The target was spermine/spermidine acetyltransferase from Carnobacterium.

Target sequence: MKTEIRRVTKENWREIVQLKVAKGQENFIESNAESLLEAVFEGEDWVPVGLYSENQLVGFAMYGCYDSTNRSIWLDRFMIGEANQSHGLGKLFLEKICQYLPTEYELKQILLSFYPENQNARKFYEAYGFITTTKVDENGEEIYYLDVSH

Starting binder sequence: GESAAERRRRELEARLRELAARAEDDREFFRLLKELFRIDPDAAIARLDEAAQYPDFREQNEDRLEMVRDLMELVRQ

Co-folded model of the target and the binder:
């Protein structure tokens, strides 16, 4: 299976906006249009990317707010489109992102958050190796980290 | 008199026009555009359309202007 992470451009953003969140995730995840608009407004703080399998768009992620003092970066958005919810794509792309980010940044940690009620996200990220910081953000989302020092 | 919210909107619109005309701080332009979009999405779209008429601003942002405008429309409705 050939997988790629590609920057969002004027050529692919419309297709990315059309990806649907997985059933049951609609109350936990902002639309991709909202995420892309946030990235534009915040400039270089956020890096939105499309997730591609066999040259076809299957998901979306957004990372950024790199902190060089703490050597941490946020994985702020991560979704596989509802139509593509088979064959372990979530785990495959999470692994690809978590292996990619340390090649681009001097990192100790990747940070993410999710609502406490989102048990699917909790199971998914904990199974990958993310650990709770025991803190919550201003929206009430639990903050987790992954040690990527190596 | 003018409410605090109406004063802020007027101030944001004036500052956006200035930033677009000078085209020297596009990062600040988009930060203030975000604030205006939260208050009055129609005004924010109008100010982006106006900013795109300044040649330097348009050239510096050519790759993203259409996308930004269309995203603002989608998020508004």
């Amino acid at each position: 299976m050939k997988t790629e992470i590609r920057r969002v451009t004027k050529e692919n953003w419309r297709e990315i906006v059309q990806l649907k969140v997985a059933k049951g995730q609609e109350n936990f995840i902002e639309s991709n249009a909202e995420s892309l608009l946030e990235a534009v407004f915040e400039g270089e703080d956020w890096v939105p990317v499309g997730l591609y399998s066999e040259n076809q768009l299957v998901g979306f992620a957004m990372y950024g707010c790199y902190d060089s003092t703490n050597r941490s970066i946020w994985l702020d958005r991560f979704m596989i489109g509802e139509a593509n919810q088979s064959h372990g794509l979530g785990k495959l792309f999470l692994e690809k992102i978590c292996q990619y980010l340390p090649t681009e940044y001097e990192l100790k940690q990747i940070l993410l958050s999710f609502y406490p009620e989102n048990q699917n996200a909790r199971k998914f990220y904990e199974a990958y190796g993310f650990i709770t910081t025991t803190k919550v953000d201003e929206n009430g989302e639990e903050i987790y980290y992954l040690d990527v020092s190596h | 008199g003018e409410s605090a919210a109406e004063r802020r909107r007027r101030e944001l619109e004036a500052r956006l026009r200035e930033l677009a005309a000078r085209a020297e701080d596009d990062r600040e332009f988009f930060r203030l555009l975000k604030e205006l979009f939260r208050i009055d999405p129609d005004a924010a779209i109008a100010r982006l359309d106006e900013a795109a008429q300044y040649p330097d601003f348009r050239e510096q942002n050519e790759d993203r202007l259409e996308m930004v405008r269309d995203l603002m429309e989608l998020v508004r409705q």

All structures and binding effects described here were computed, and none was measured.

The first step was V68N, in the binder's fourth helix, where the valine rested against the target's V40. The interaction with the target was predicted to be roughly preserved. The asparagine kept that contact and also reached the target's F41. A neutral side chain of about valine's size seemed tolerable here even when polar, but the starting design remained the running best.

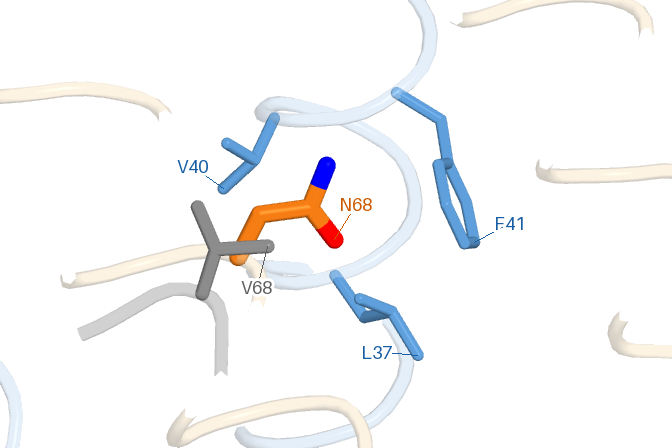
V68N is shown near the target's L37, V40 and F41, with the old side chain in gray, the new one in orange and target residues in blue. Only one of the repeated predictions is pictured each time, with dashes for its possible hydrogen bonds; some don't hold up in repeat predictions, and the text doesn't count them.

Next came M67I, in the same helix, replacing a methionine that lay against the target's W13. With this substitution, the running best was predicted to be outperformed, and I67 was carried forward. The isoleucine touched the target's K10 and V40 as well as W13, and the binder's E66 gained a salt bridge to K10. The branched side chain may have fitted more snugly among these neighbors.

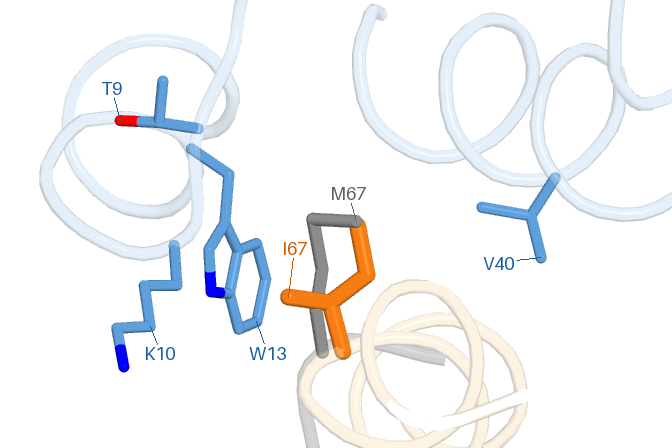
M67I is shown with the target's T9, K10, W13 and V40.

D70E lengthened a binder aspartate that touched the target's W13 and formed a salt bridge with its R14. The computed consequence for complex formation was a loss, so D70 stayed. The glutamate kept both interactions, but the binder's E66 lost the target's K10, and its I67 lost the target's V40. The extra methylene may have shifted the helix enough to undo what I67 had brought.

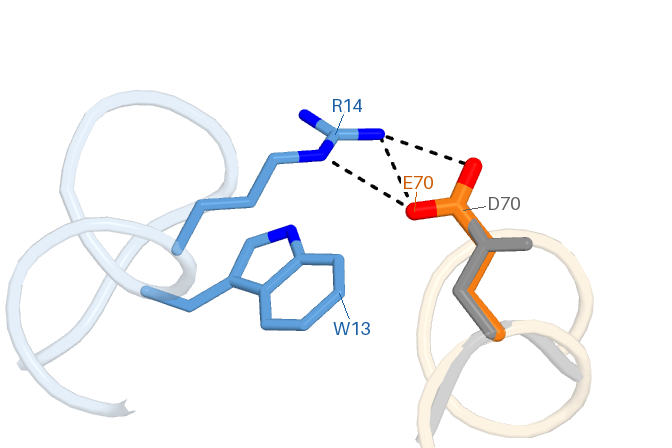
D70E is shown beside the target's W13 and R14.

The following step combined I67M, D70E and L74I. All three old residues touched the target's W13, with I67 also reaching its K10 and V40, and D70 pairing with its R14. Together the substitutions made for a better predicted binder, which became the running best. M67 retained only W13, E70 kept the aspartate's partners, and I74 just grazed the target's W13, V17 and A33. The binder's E66 switched from K10 to R14, its F30 gained the target's V40, and its R64 lost both packing and a backbone hydrogen bond with V40. No single substitution could take the credit. Since D70E had fared worse alone, its effect may have depended on its neighbors.

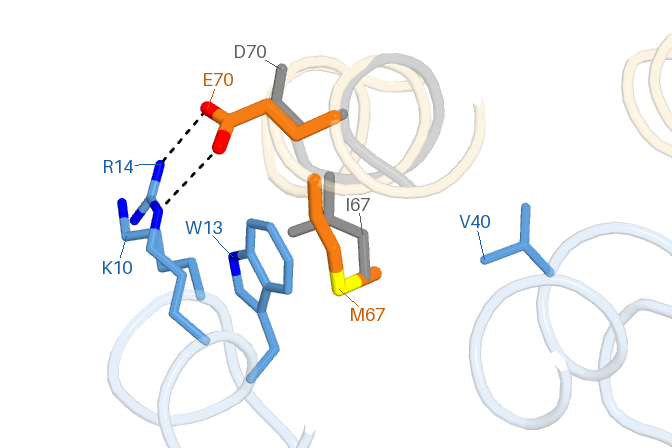
I67M and D70E are shown with the target's K10, W13, R14 and V40.

V68W put a large aromatic ring in place of the binder valine beside the target's V40. The binder ended up binding worse in the model, and the valine stayed. The tryptophan touched V40 but found no new partner, suggesting that the site had no use for the added bulk.

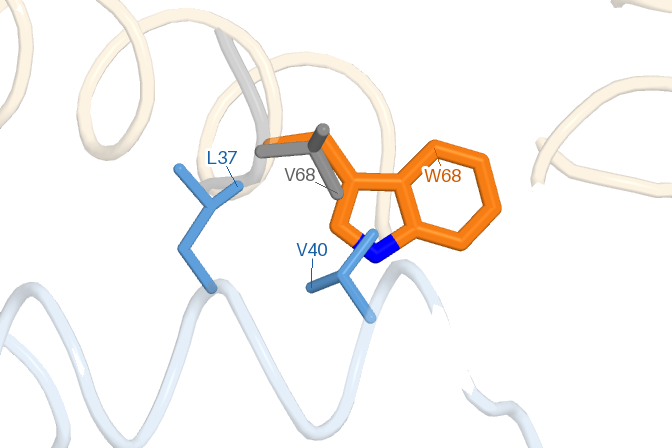
V68W is shown near the target's L37 and V40.

V75E changed a valine near the binder's C-terminus that sat against the target's A33, E34 and L37. Against the running best, the variant lost on predicted affinity. The glutamate kept those neighbors but brought its negative charge close to E34. Repulsion, along with the cost of placing a carboxylate against nonpolar side chains, probably explained the loss.

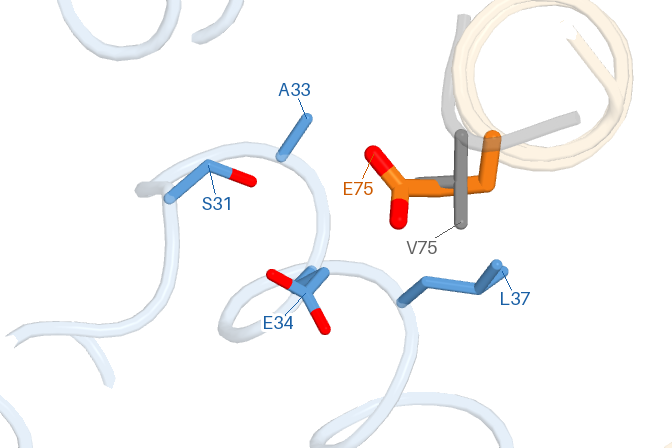
V75E is shown with the target's S31, A33, E34 and L37.

L71I altered the binder leucine nestled among the target's W13, A33, L36 and L37. In this variant, the modelled interaction was greatly weakened. The isoleucine touched the same residues, so the contacts alone did not explain it. Isoleucine branches closer to the backbone than leucine does, and this hydrophobic pocket may have been selective for shape.

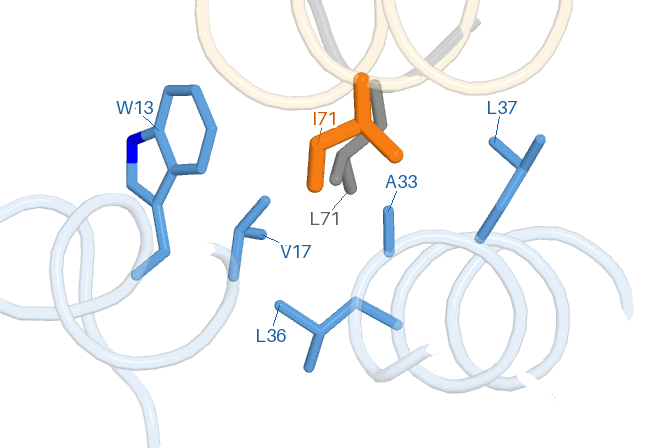
L71I is shown among the target's W13, V17, A33, L36 and L37.

V68M offered a longer, flexible side chain where the binder's valine met the target's V40. The running best was predicted to remain the better binder. The methionine reached the target's F41 as well as V40, and the binder's R64 recovered its packing and hydrogen bond with V40, while its F30 lost contact there. As with tryptophan, extra volume seemed unwelcome, even with added contacts.

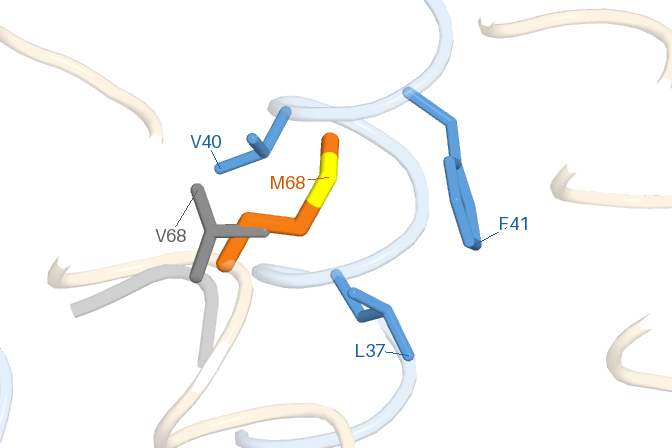
V68M is shown with the target's L37, V40 and F41.

V68E placed a charge at the same binder position, again replacing the valine against the target's V40. The predicted result for complex formation was a large loss. The glutamate still touched V40 but gained no salt bridge. Given that neutral asparagine had been tolerated earlier, the likely problem was a longer side chain carrying an unpaired charge into nonpolar surroundings.

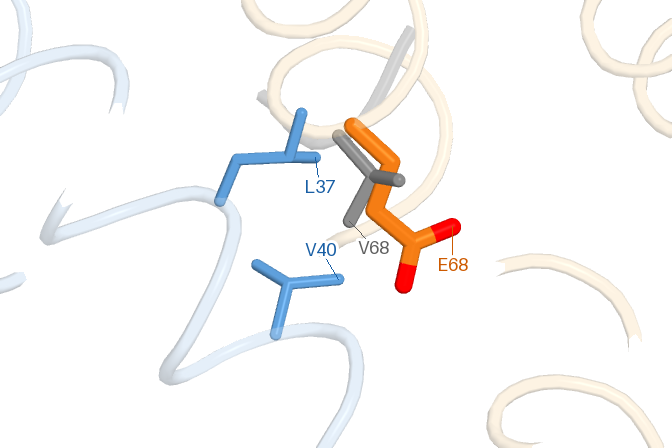
V68E is shown near the target's L37 and V40.

R27N, E66K and L71R were then tried together. The binder's R27, in its second helix, formed a salt bridge with the target's D45, E66 formed one with the target's R14, and L71 filled the pocket beside the target's W13. This combination made for a far worse predicted binder. The model could not place it reliably on the target, so there were no new contacts to interpret. An arginine in the hydrophobic pocket was a plausible culprit, but so were the removal of the salt bridges and a lysine facing R14.

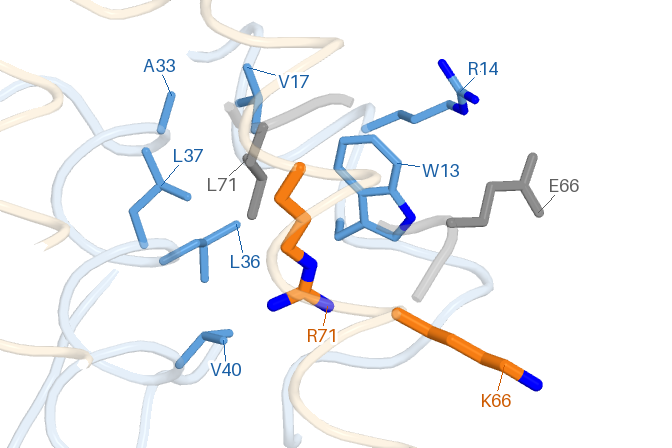
L71R and E66K are shown with the target's W13, R14, V17, A33, L36, L37 and V40.

Another step joined L33W, D63E and M72I. The binder's L33 leaned on the target's F41, D63 lightly brushed the target's K10, and M72 lay against the target's L37. In the prediction, the binder ended up binding far worse. W33 and I72 kept their predecessors' partners, E63 formed a salt bridge with K10, and the binder's R64 touched the target's V40. However, the binder's R27 lost its bridge to D45, its F37 lost F41, and its V75 lost L37. Altered hydrophobic packing may have outweighed the new charge pair, though the blame could not be assigned to one substitution.

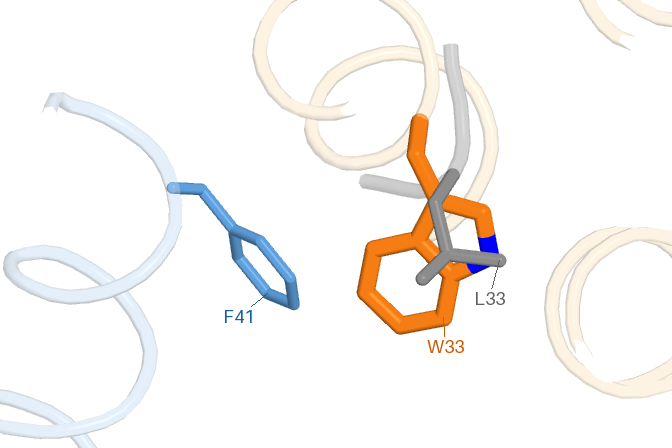
L33W is shown beside the target's F41.

D63R reversed the charge of the binder aspartate at the fringe of the target's K10. The variant lost to the running best on computed affinity. The arginine made similarly faint contact with K10, and the binder's F30 slipped off the target's V40. A positive charge near the lysine was probably less favorable than a negative one, even without close contact.

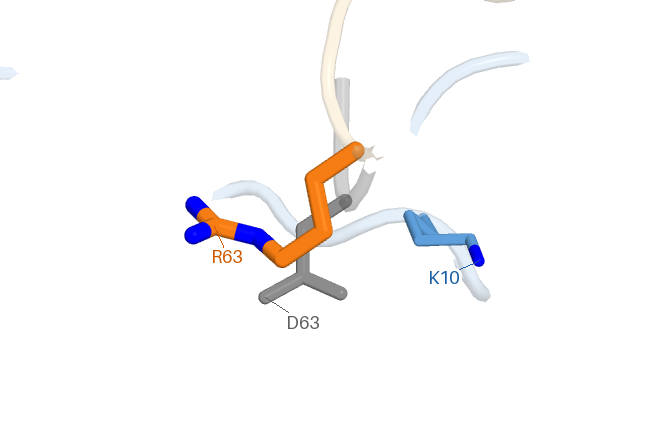
D63R is shown near the target's K10.

R31F replaced an arginine in the binder's second helix that only skimmed the target's F41. The predicted interaction was about the same, and the running best kept R31. The phenylalanine also made only glancing contact, so this position seemed too peripheral for the two rings to pack usefully.

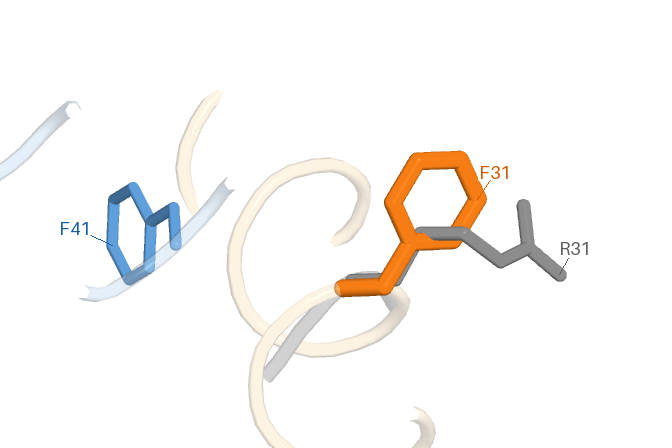
R31F is shown near the target's F41.

K34I changed a lysine in the same binder helix that both lay against the target's F41 and formed a salt bridge with its E42. Here the running best was predicted to be much the better binder. The isoleucine touched the target's L37 and F41, but the salt bridge was gone. The binder's V68 gained contact with F41, while its F37 lost that ring and its F30 lost the target's V40. Lysine probably suited the site because its hydrocarbon stem could cover the ring while its charged tip reached the acid.

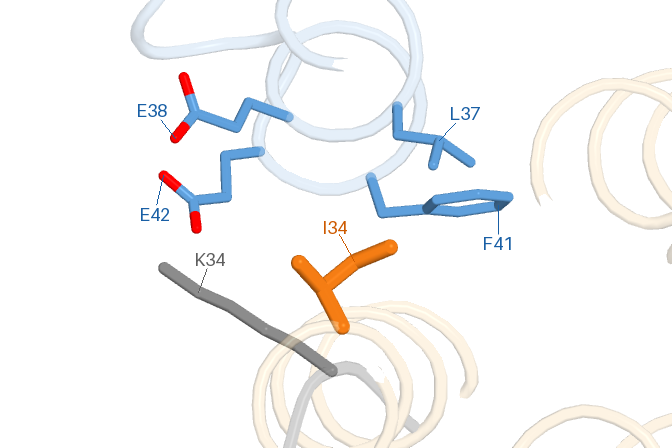
K34I is shown with the target's L37, E38, F41 and E42.

E66L replaced the binder glutamate paired with the target's R14. For complex formation, the computed effect was a loss. The leucine hardly reached R14. The binder's R64 regained its hold on the target's V40 and its M67 touched the target's L36, while its F30 left V40. These rearrangements apparently did not make up for the missing salt bridge.

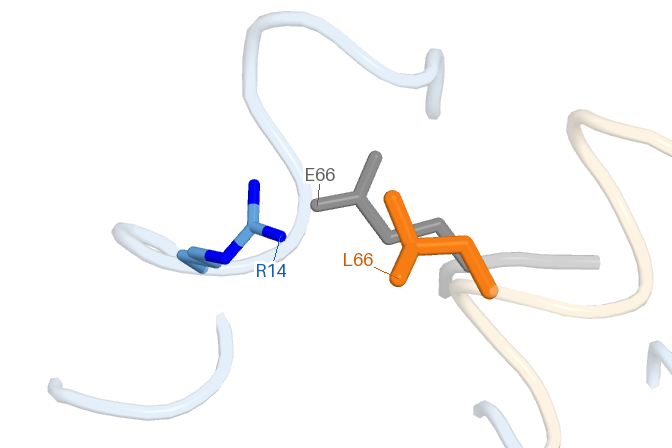
E66L is shown beside the target's R14.

F37Y, E70D and I74L came as a set. The binder's F37 rested on the target's L37 and F41, E70 engaged the target's W13 and R14, and I74 lay lightly against its W13, V17 and A33. The set made for a worse predicted binder. Y37 and D70 kept the same partners, and L74 settled against V17 and A33. The binder's R64 regained V40, but its F30 lost V40 and its E66 lost R14. The result fitted a preference for E70 with I74, although the tyrosine's hydroxyl could also have been responsible.

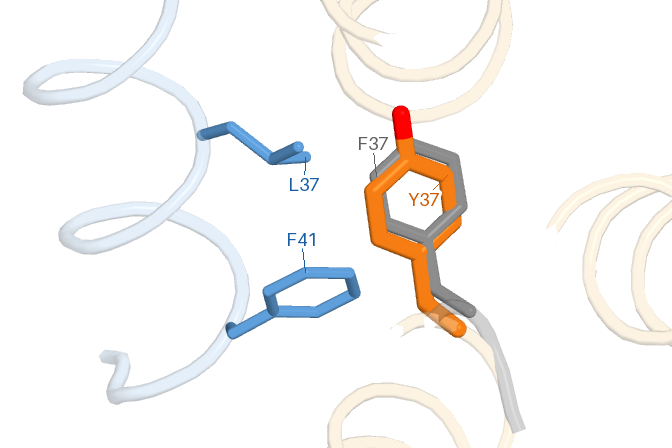
F37Y is shown with the target's L37 and F41.

V68A trimmed the binder valine against the target's V40 to a methyl side chain. The binder ended up binding better in the model, and this became the running best. The alanine only grazed the target's L37 and V40, but the binder's M67 now touched V40, and its R64 both packed against that residue and hydrogen-bonded to its backbone. The R64 contacts had also appeared in weaker variants, so they were unlikely to be the whole reason. More probably, the small side chain let the helix settle closer, consistent with the poorer showing of the larger residues here.

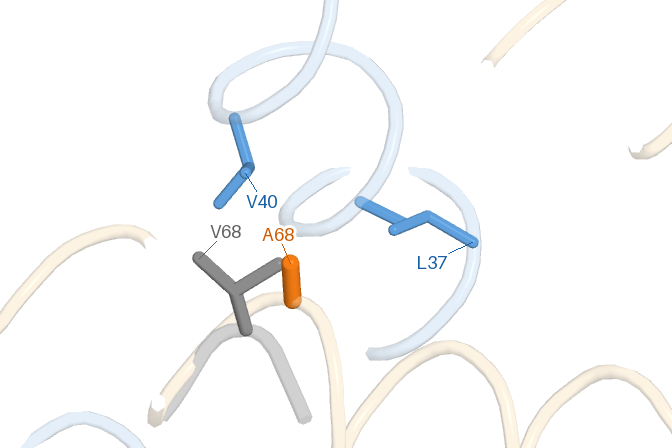
V68A is shown near the target's L37 and V40.

That design was the overall best, differing from the start by V68A, D70E and L74I, with position 67 back at methionine. It was predicted to bind far better than the starting design, with a confidently modelled interface.

Final binder sequence: GESAAERRRRELEARLRELAARAEDDREFFRLLKELFRIDPDAAIARLDEAAQYPDFREQNEDRLEMARELMEIVRQ

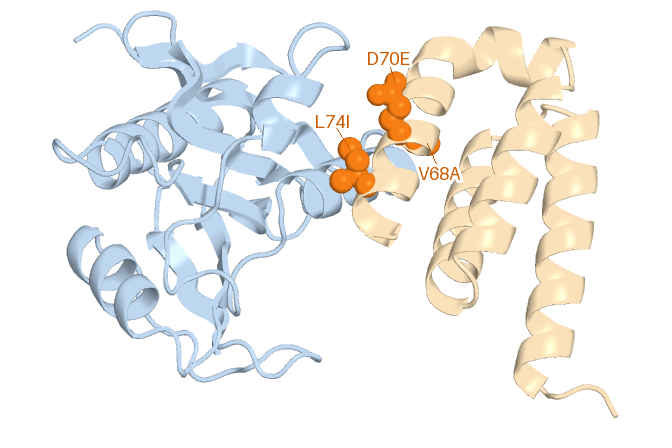
The final complex is shown with the target in pale blue, the binder in pale orange and the side chains that differ from the start as orange spheres.

The predictions favored a binder that covered the target's helical patch of W13, A33, L36, L37, V40 and F41 with well-fitted nonpolar side chains. In the binder's fourth helix, that meant leucine specifically at 71, supported by M67, M72 and an uncharged V75, with a small alanine at 68 and R64 reaching the backbone of the target's V40. In its second helix, F30, L33 and F37 gathered around the target's F41. At the edges, the predictions favored complementary charges: the binder's K34 against the target's E38 and E42, and its E66 and E70 against the target's R14, with E70 favored only in the company of M67 and I74. They disfavored bulk or negative charge at binder position 68, isoleucine at 71, an acid at 75, a positive charge at 63, and trading the salt bridges at 34 or 66 for hydrophobic side chains.